The target, protein archease: MEASYQFIDHTADVLFKAAAKTLPELFEQCGLAVEETQVDLSKVEQKKKTRFSVEGKDTERLLFNFLDELLFYKDAEQLLFNRFEIEIKEKEGGFKLHCIAHGEKLDVEKHHPKVDVKAITMHLFKVEKKRNGWEAQVLIDI

The starting binder, a 77-residue minibinder: SIYKELYRELRQIRHETRQAPPEEQRGLLREFKNVFKEWKDYVEAERGNFTQEDLFVIPVLHKRIAEWLARLERLVQ

Predicted structure:
Amino acid sequence: MEASYQFIDHTADVLFKAAAKTLPELFEQCGLAVEETQVDLSKVEQKKKTRFSVEGKDTERLLFNFLDELLFYKDAEQLLFNRFEIEIKEKEGGFKLHCIAHGEKLDVEKHHPKVDVKAITMHLFKVEKKRNGWEAQVLIDI
Amino acid sequence: SIYKELYRELRQIRHETRQAPPEEQRGLLREFKNVFKEWKDYVEAERGNFTQEDLFVIPVLHKRIAEWLARLERLVQ
């Protein structure tokens, strides 16, 4: 056996909190936080609209599914977003969210991405209704 | 495209496995592995038909799925 060394993968996390008066506005802020972790949002242009829907049995699962969908588009379609138009409807058995996300394709020379977000985690995950609005806390795995 | 749809399915199974009670996790991990095999088989079978964008994206997705598998195997052991 030759002498060697090996770096072992180490998970790093980013924790963010968001607050807003309405649930759709809260989700918009959370989406922006995830995107800002990866790129300077001021460098993203709104050249493309992307429409999608997610569902969840409660507000926490709805937020999780919304944020995870953003990671899908980043991974599979190379899309970065810096503006969201969100409608949330309570329905039998949970919630449905419709989103129009605005942004553009990733261009490394233009965007110089900062950190790759690997996953949304349920650890320390909270969505709470407050007297004057909503608050969320989300831990993302980078 | 089919490999992107399979990728979405893999993301969903990953989430389900991490949320499932321990007695269900081995079955979900097995399902993850089966869909990953389907993903790899599809990519190999369609190799001549991919655009340059696909050829850029496929290795990125493969790496992500492999990282998920490794972590799921540790979780489920």
């Amino acid at each position: 056996m030759e002498a060697s060394y090996q770096f072992i993968d180490h998970t790093a996390d980013v924790l963010f909190k968001a607050a807003a008066k309405t649930l759709p506005e809260l989700f918009e802020q959370c989406g922006l936080a995830v995107e800002e972790t990866q790129v300077d949002l001021s460098k993203v242009e709104q050249k493309k609209k992307t429409r999608f829907s997610v569902e969840g049995k409660d507000t926490e699962r709805l937020l999780f599914n919304f944020l995870d969908e953003l990671l899908f588009y980043k991974d599979a379609e190379q899309l970065l977003f810096n503006r969201f138009e969100i409608e949330i409807k309570e329905k039998e058995g949970g919630f449905k969210l419709h989103c129009i996300a605005h942004g553009e394709k990733l261009d490394v020379e233009k965007h110089h991405p900062k950190v790759d977000v690997k996953a949304i985690t349920m650890h320390l995950f909270k969505v709470e209704k407050k007297r004057n609005g909503w608050e969320a806390q989300v831990l993302i795995d980078i | 495209s089919i490999y992107k749809e399979l990728y979405r399915e893999l993301r969903q199974i990953r989430h389900e496995t991490r949320q499932a009670p321990p007695e269900e996790q081995r079955g979900l991990l097995r399902e993850f592995k089966n869909v990953f095999k389907e993903w790899k088989d599809y990519v190999e079978a369609e190799r001549g038909n991919f655009t340059q964008e696909d050829l850029f994206v496929i290795p990125v997705l493969h790496k992500r799925i492999a990282e998920w598998l490794a972590r799921l195997e540790r979780l489920v052991q």

The site centred on a target helix running through Arg61 to Glu77, with neighbouring strands and loops. From binder helix 1, Lys4, Tyr7, Arg8, Arg11 and His15 lay along that helix. Binder helix 3 set Phe56, Val57 and Leu61 against its end, while Arg64 reached across to target Asp116. Every structure and outcome here was computed, with nothing measured in an assay. Each mutant was made from, and compared with, the best design so far, called the reference.

## Mutant 1: V57I

V57I, in helix 3, was predicted to be advantageous and became the reference. Valine had rested on target Ala76; isoleucine kept that contact and also reached Gln78, so its extra carbon probably filled the space better. Meanwhile, binder His15 left target Asp68 to hydrogen-bond with target Arg61.

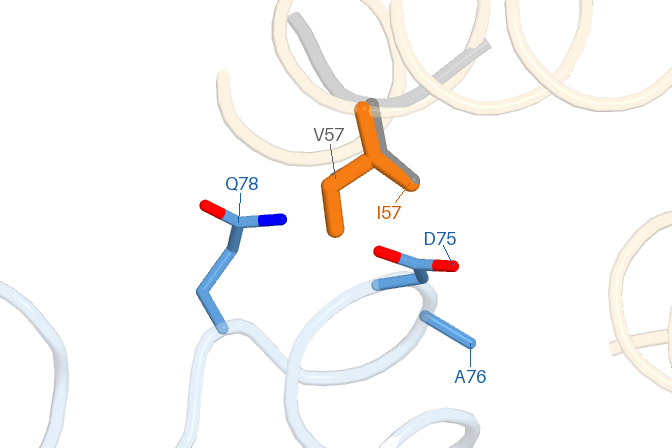
V57I, with the old side chain gray, the new one orange, and target Asp75, Ala76 and Gln78 blue. The close-ups each come from a single predicted structure, whose polar contacts are dashed; the text goes by what most predictions agree on, which may be fewer bonds.

## Mutant 2: F56L

F56L was predicted to be tolerated, leaving the reference unchanged. The phenyl ring had leaned on target Gln78, whereas leucine found no lasting partner. That contact apparently contributed little.

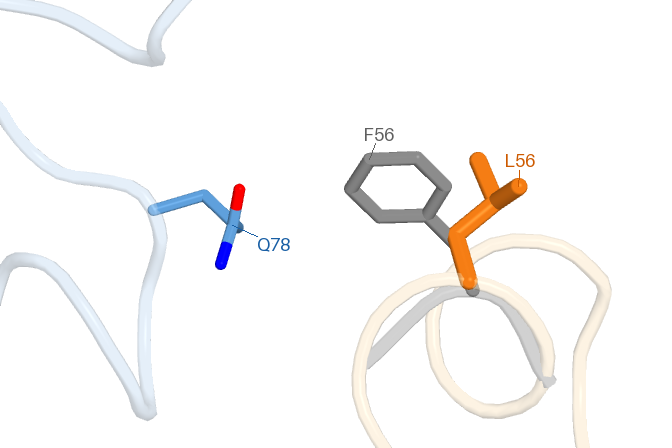
F56L beside target Gln78.

## Mutant 3: Q19E/V60I

The pair Q19E/V60I was predicted to be advantageous, and both edits were kept. In helix 1, glutamate turned a hydrogen bond with target Arg61 into a salt bridge, and binder His15 returned from that arginine to target Asp68. In helix 3, Ile60 grazed target Gln78, where valine had made no steady contact. The charge pairing is a plausible explanation, but neither edit was tested alone.

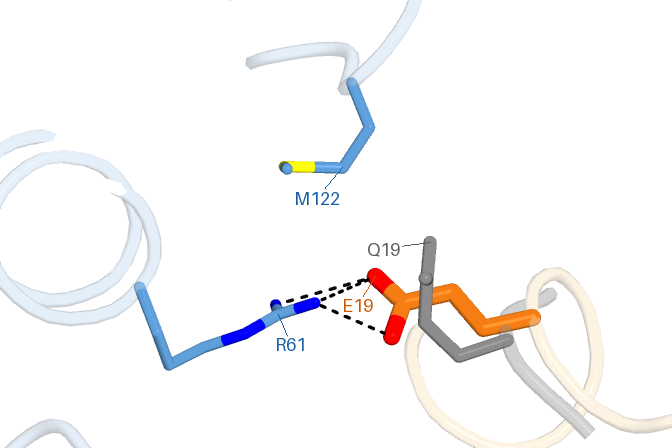
Q19E with target Arg61 and Met122.

## Mutant 4: E23S/L61N

E23S/L61N was predicted to be severely damaging. The binder could no longer be placed reliably. Glu23, in helix 2, had made no steady target contact, while Leu61 had packed against target Asp75. Suspicion therefore falls on the polar replacement for leucine, although the pair cannot establish that.

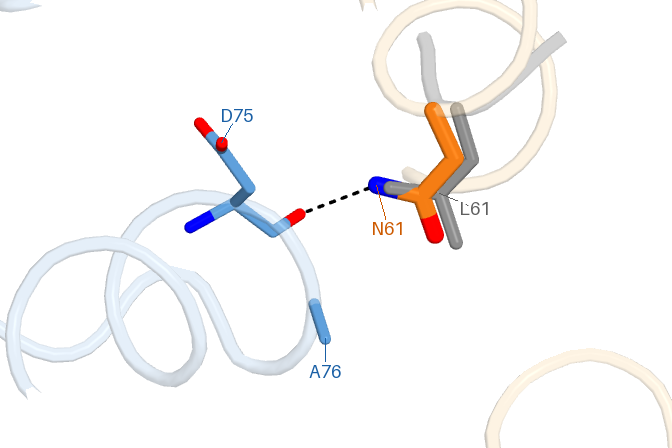
L61N with target Asp75 and Ala76.

## Mutant 5: R71A

R71A, in helix 3, was predicted to be tolerated but was not kept. Alanine gave up a salt bridge to target Asp141 and made nothing in its place, suggesting that the bridge was dispensable.

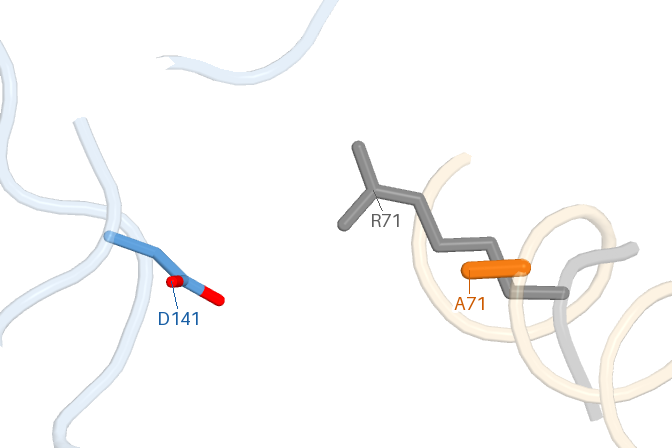
R71A beside target Asp141.

## Mutant 6: L61D

The prediction for L61D was strongly damaging, and no dependable binding arrangement emerged. A carboxylate where leucine had met target Asp75 would be expected both to remove nonpolar packing and to repel that acid.

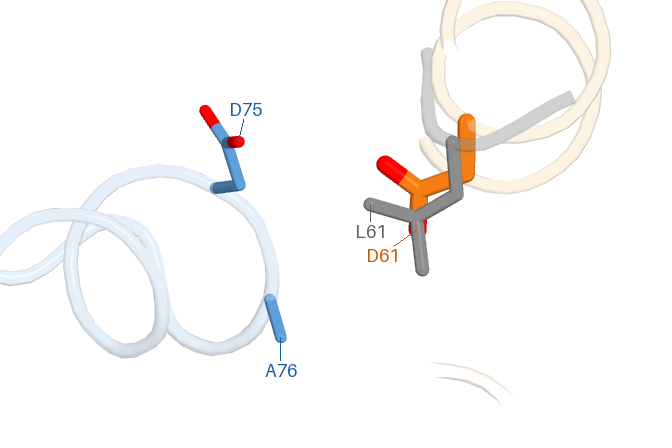
L61D laid onto the earlier design's pose, with target Asp75 and Ala76.

## Mutant 7: R71Y

R71Y was predicted to be tolerated, and the reference stood. Like alanine, tyrosine lost the bridge to target Asp141, though this time binder Arg18 took up that partner.

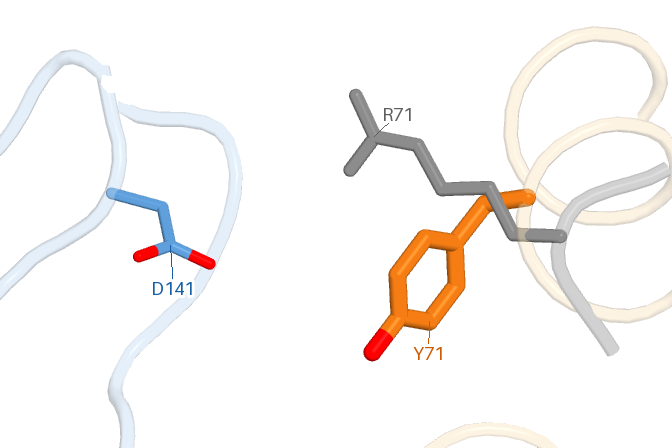
R71Y beside target Asp141.

## Mutant 8: R11S

In helix 1, R11S was predicted to be highly damaging. Arginine had bridged target Asp68 and Asp75 while lying against Leu71 and Phe72; serine only brushed Asp68. Binder Arg14 picked up a bridge to that aspartate, but apparently could not replace a long, charged side chain at position 11.

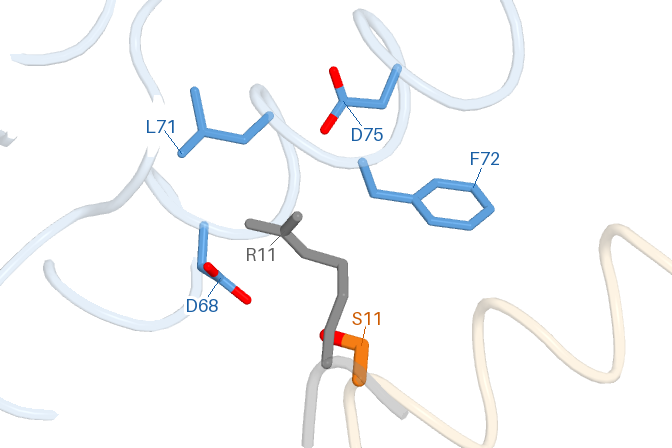
R11S with target Asp68, Leu71, Phe72 and Asp75.

## Mutant 9: W68F

W68F, in helix 3, was predicted to be advantageous and was carried forward. Tryptophan had no steady target contact, and phenylalanine merely skimmed target Lys118. Elsewhere, binder Arg11 gained a hydrogen bond to the target Lys118 backbone, binder Arg14 bridged to target Asp141, and binder Glu19 packed against target Met122. The smaller ring may have helped indirectly, by letting helix 1 settle differently.

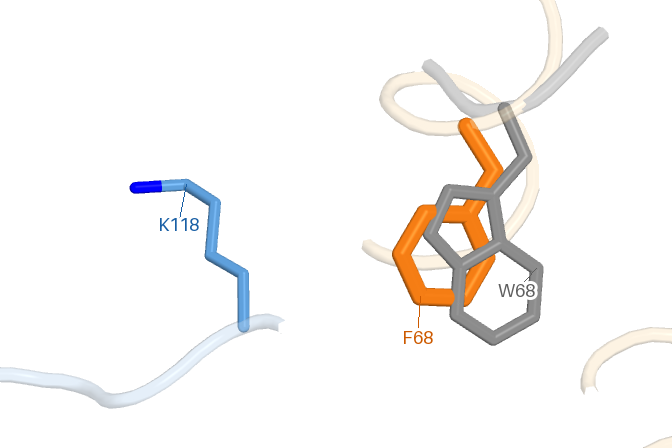
W68F near target Lys118.

## Mutant 10: I57L

I57L was predicted to be severely damaging. Leucine retained target Gln78 but lost Ala76. Binder Leu61 also came off that alanine, and binder Arg11 lost its backbone hydrogen bond. Since the two side chains are isomers, the position of the branch probably mattered for seating the helix.

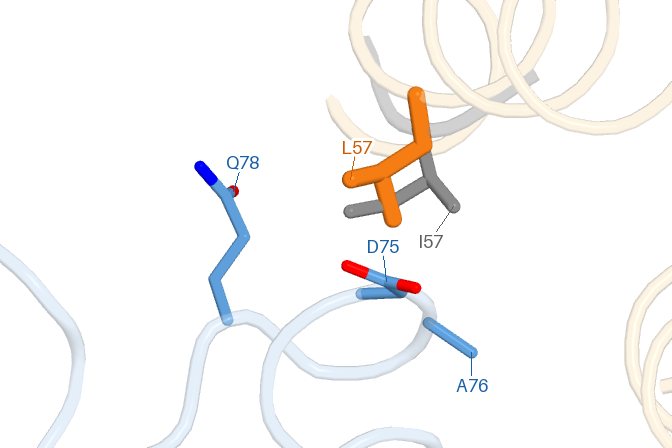
I57L with target Asp75, Ala76 and Gln78.

## Mutant 11: R64E

R64E was predicted to be strongly damaging, leaving the binder's placement uncertain. Arginine had paired with target Asp75 and Asp116 and lain against Lys118. Although target Lys74 and Lys118 might seem to invite an acid, the aspartates appear to set the charge preference here.

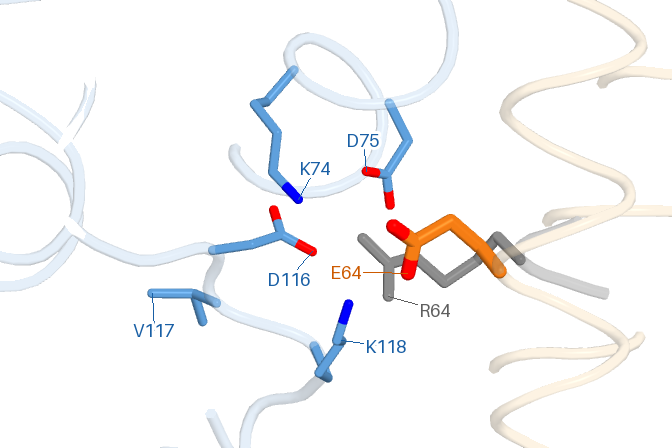
R64E with target Lys74, Asp75, Asp116 and Lys118.

## Mutant 12: L61V

The computed effect of L61V was highly damaging, with no trustworthy model of the complex. Leucine had covered target Asp75 and Ala76. Valine is also nonpolar, but shorter and less suited to helices, so hydrophobicity alone seems insufficient.

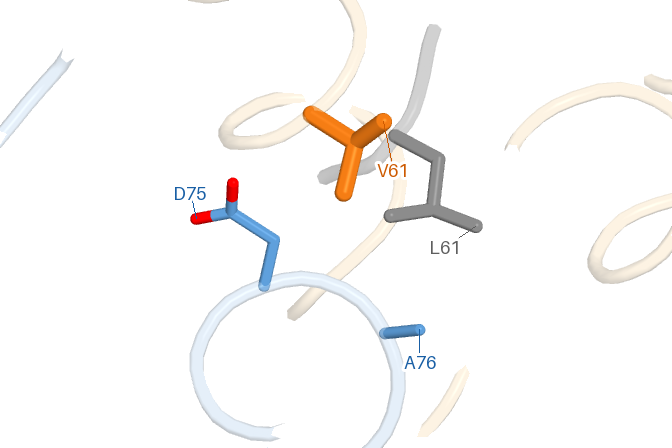
L61V with target Asp75 and Ala76.

## Mutant 13: R14Y

R14Y, in helix 1, was predicted to be advantageous and joined the reference. A salt bridge to target Asp141 gave way to glancing contacts with that residue and target Ala119. These contacts do not explain the gain.

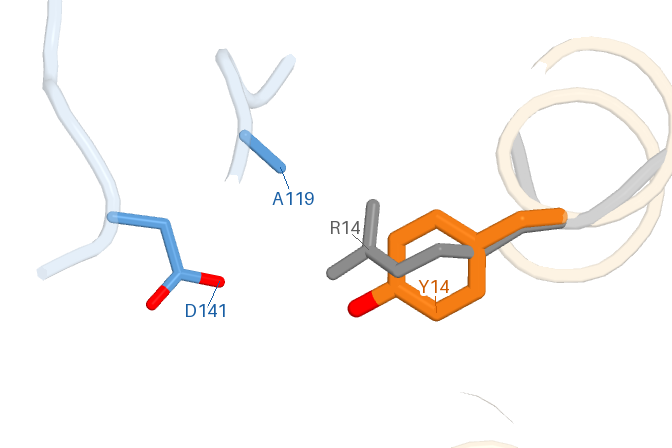
R14Y near target Ala119 and Asp141.

## Mutant 14: K4Y/I57V

Together, K4Y/I57V were predicted to be severely damaging. Tyrosine preserved lysine's packing and backbone hydrogen bond with target Ala76, but lost the packing and salt bridge with Glu77. Valine withdrew from target Gln78, which binder Ile60 now packed against, and binder Arg11 lost its backbone hydrogen bond. Both edits could have contributed; their shares were not separated.

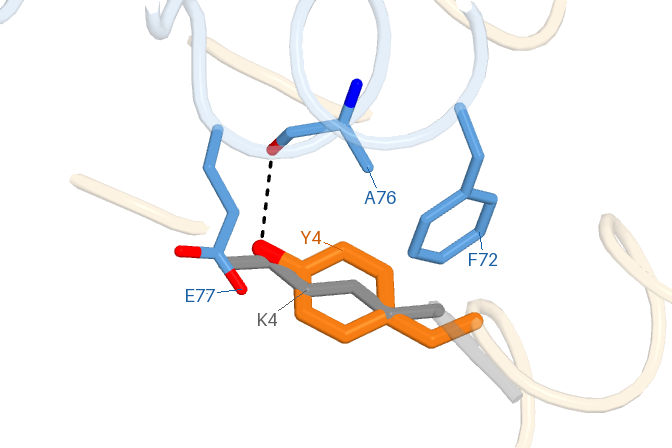
K4Y with target Phe72, Ala76 and Glu77.

## Mutant 15: Y14P/R64A

Y14P/R64A was predicted to be strongly damaging, and the binder found no reliable position. Proline could have distorted helix 1 where tyrosine had lightly touched the target, while alanine could not reproduce arginine's bridges to target Asp75 and Asp116. Either might account for the result.

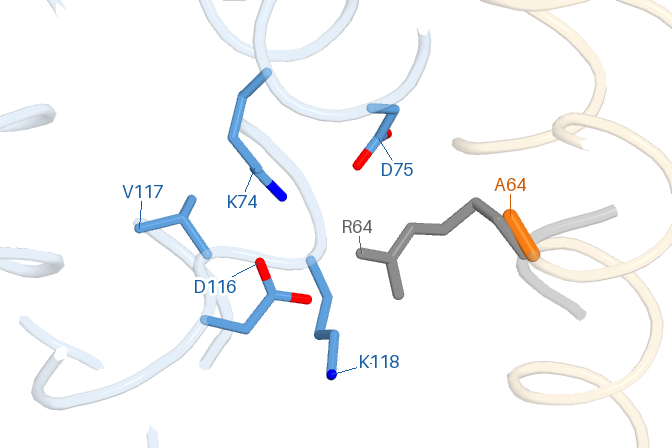
R64A with target Lys74, Asp75, Asp116 and Lys118.

## Mutant 16: R11Y

For R11Y, the prediction was highly damaging, without a credible bound arrangement. Tyrosine might pack against target Phe72 as arginine had, but lacks the charge to pair with Asp68 and Asp75. Taken with serine, this suggests that neither a hydroxyl nor bulk replaces the guanidinium group.

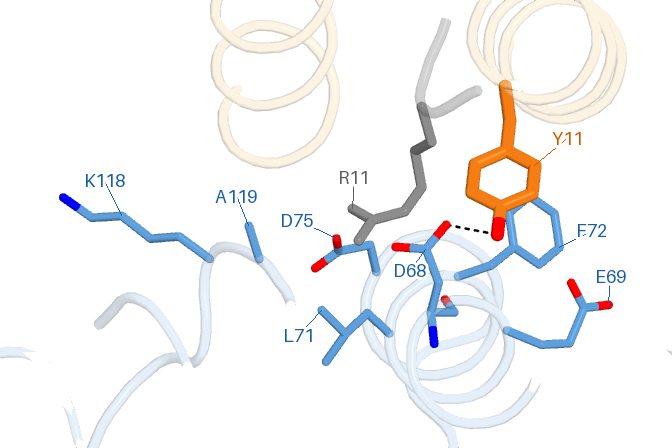
R11Y with target Asp68, Phe72, Asp75 and Lys118.

## Mutant 17: H15N

H15N, in helix 1, was predicted to be tolerated and was not adopted. Asparagine kept the packing against target Phe64 and the hydrogen bond to Asp68, apparently covering most of histidine's role. Binder Arg18 added a hydrogen bond to the backbone of target Ile120.

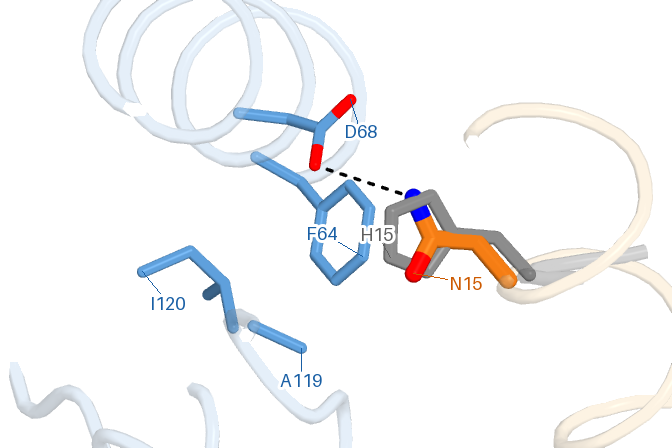
H15N with target Phe64, Asp68 and Ile120.

## Mutant 18: H15W

H15W was predicted to be damaging. Tryptophan still met target Phe64 but lost contact with Asp68. The large ring was probably less able than histidine or asparagine to fit while aiming a donor at the acid.

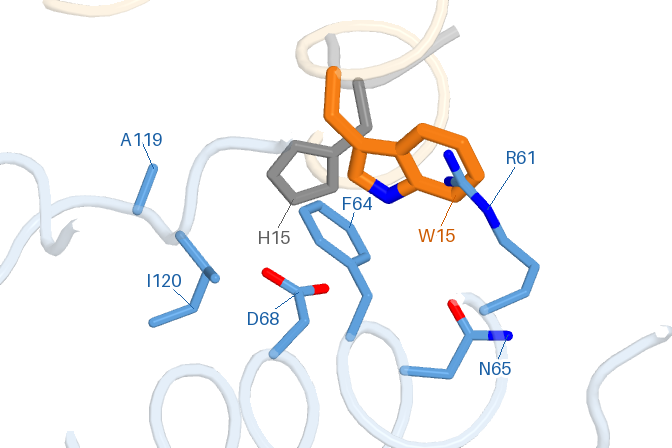
H15W with target Arg61, Phe64 and Asp68.

## Mutant 19: R18H

R18H, in helix 1, was predicted to be tolerated, so the reference stayed. Histidine lost the salt bridge to target Asp141 and made no steady contact, again suggesting that an individual bridge to this acid mattered little.

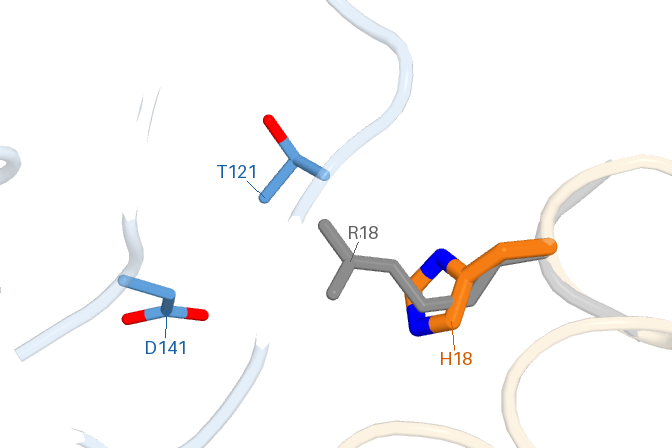
R18H near target Thr121 and Asp141.

## The best design and what the predictions favor

The best design carried R14Y/Q19E/V57I/V60I/W68F. It was predicted to be far better than the start, with a confidently modelled interface.

Its sequence: SIYKELYRELRQIYHETREAPPEEQRGLLREFKNVFKEWKDYVEAERGNFTQEDLFIIPILHKRIAEFLARLERLVQ

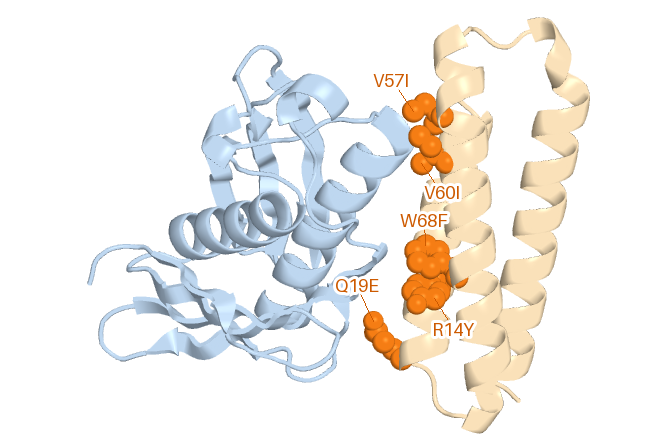
The final complex, with the target pale blue, the binder pale orange, and side chains that differ from the start as orange spheres.

The predictions favor a binder built around target Asp75. Binder Arg11 should link that acid with target Asp68, and binder Arg64 should link it with target Asp116. Nearby, shape matters: isoleucine at binder position 57 spans target Ala76 and Gln78, and leucine at 61 covers target Asp75 and Ala76.

Along helix 1, they favor a compact hydrogen-bond donor at position 15. Lys4 facing target Glu77 and Glu19 facing target Arg61 also look useful, though that evidence came from paired edits, as did that for Ile60. Binder Tyr7 and Arg8 contacted target Phe72 but were never varied. Tyr14 and Phe68 were preferred in the binder despite little direct contact, while positions 56, 71 and 18 accepted the replacements tried.

The changes to avoid in the binder are removing Arg11, placing an acid at 61 or 64, putting a ring as large as tryptophan's at 15, and treating leucine, isoleucine and valine as interchangeable at 57 and 61.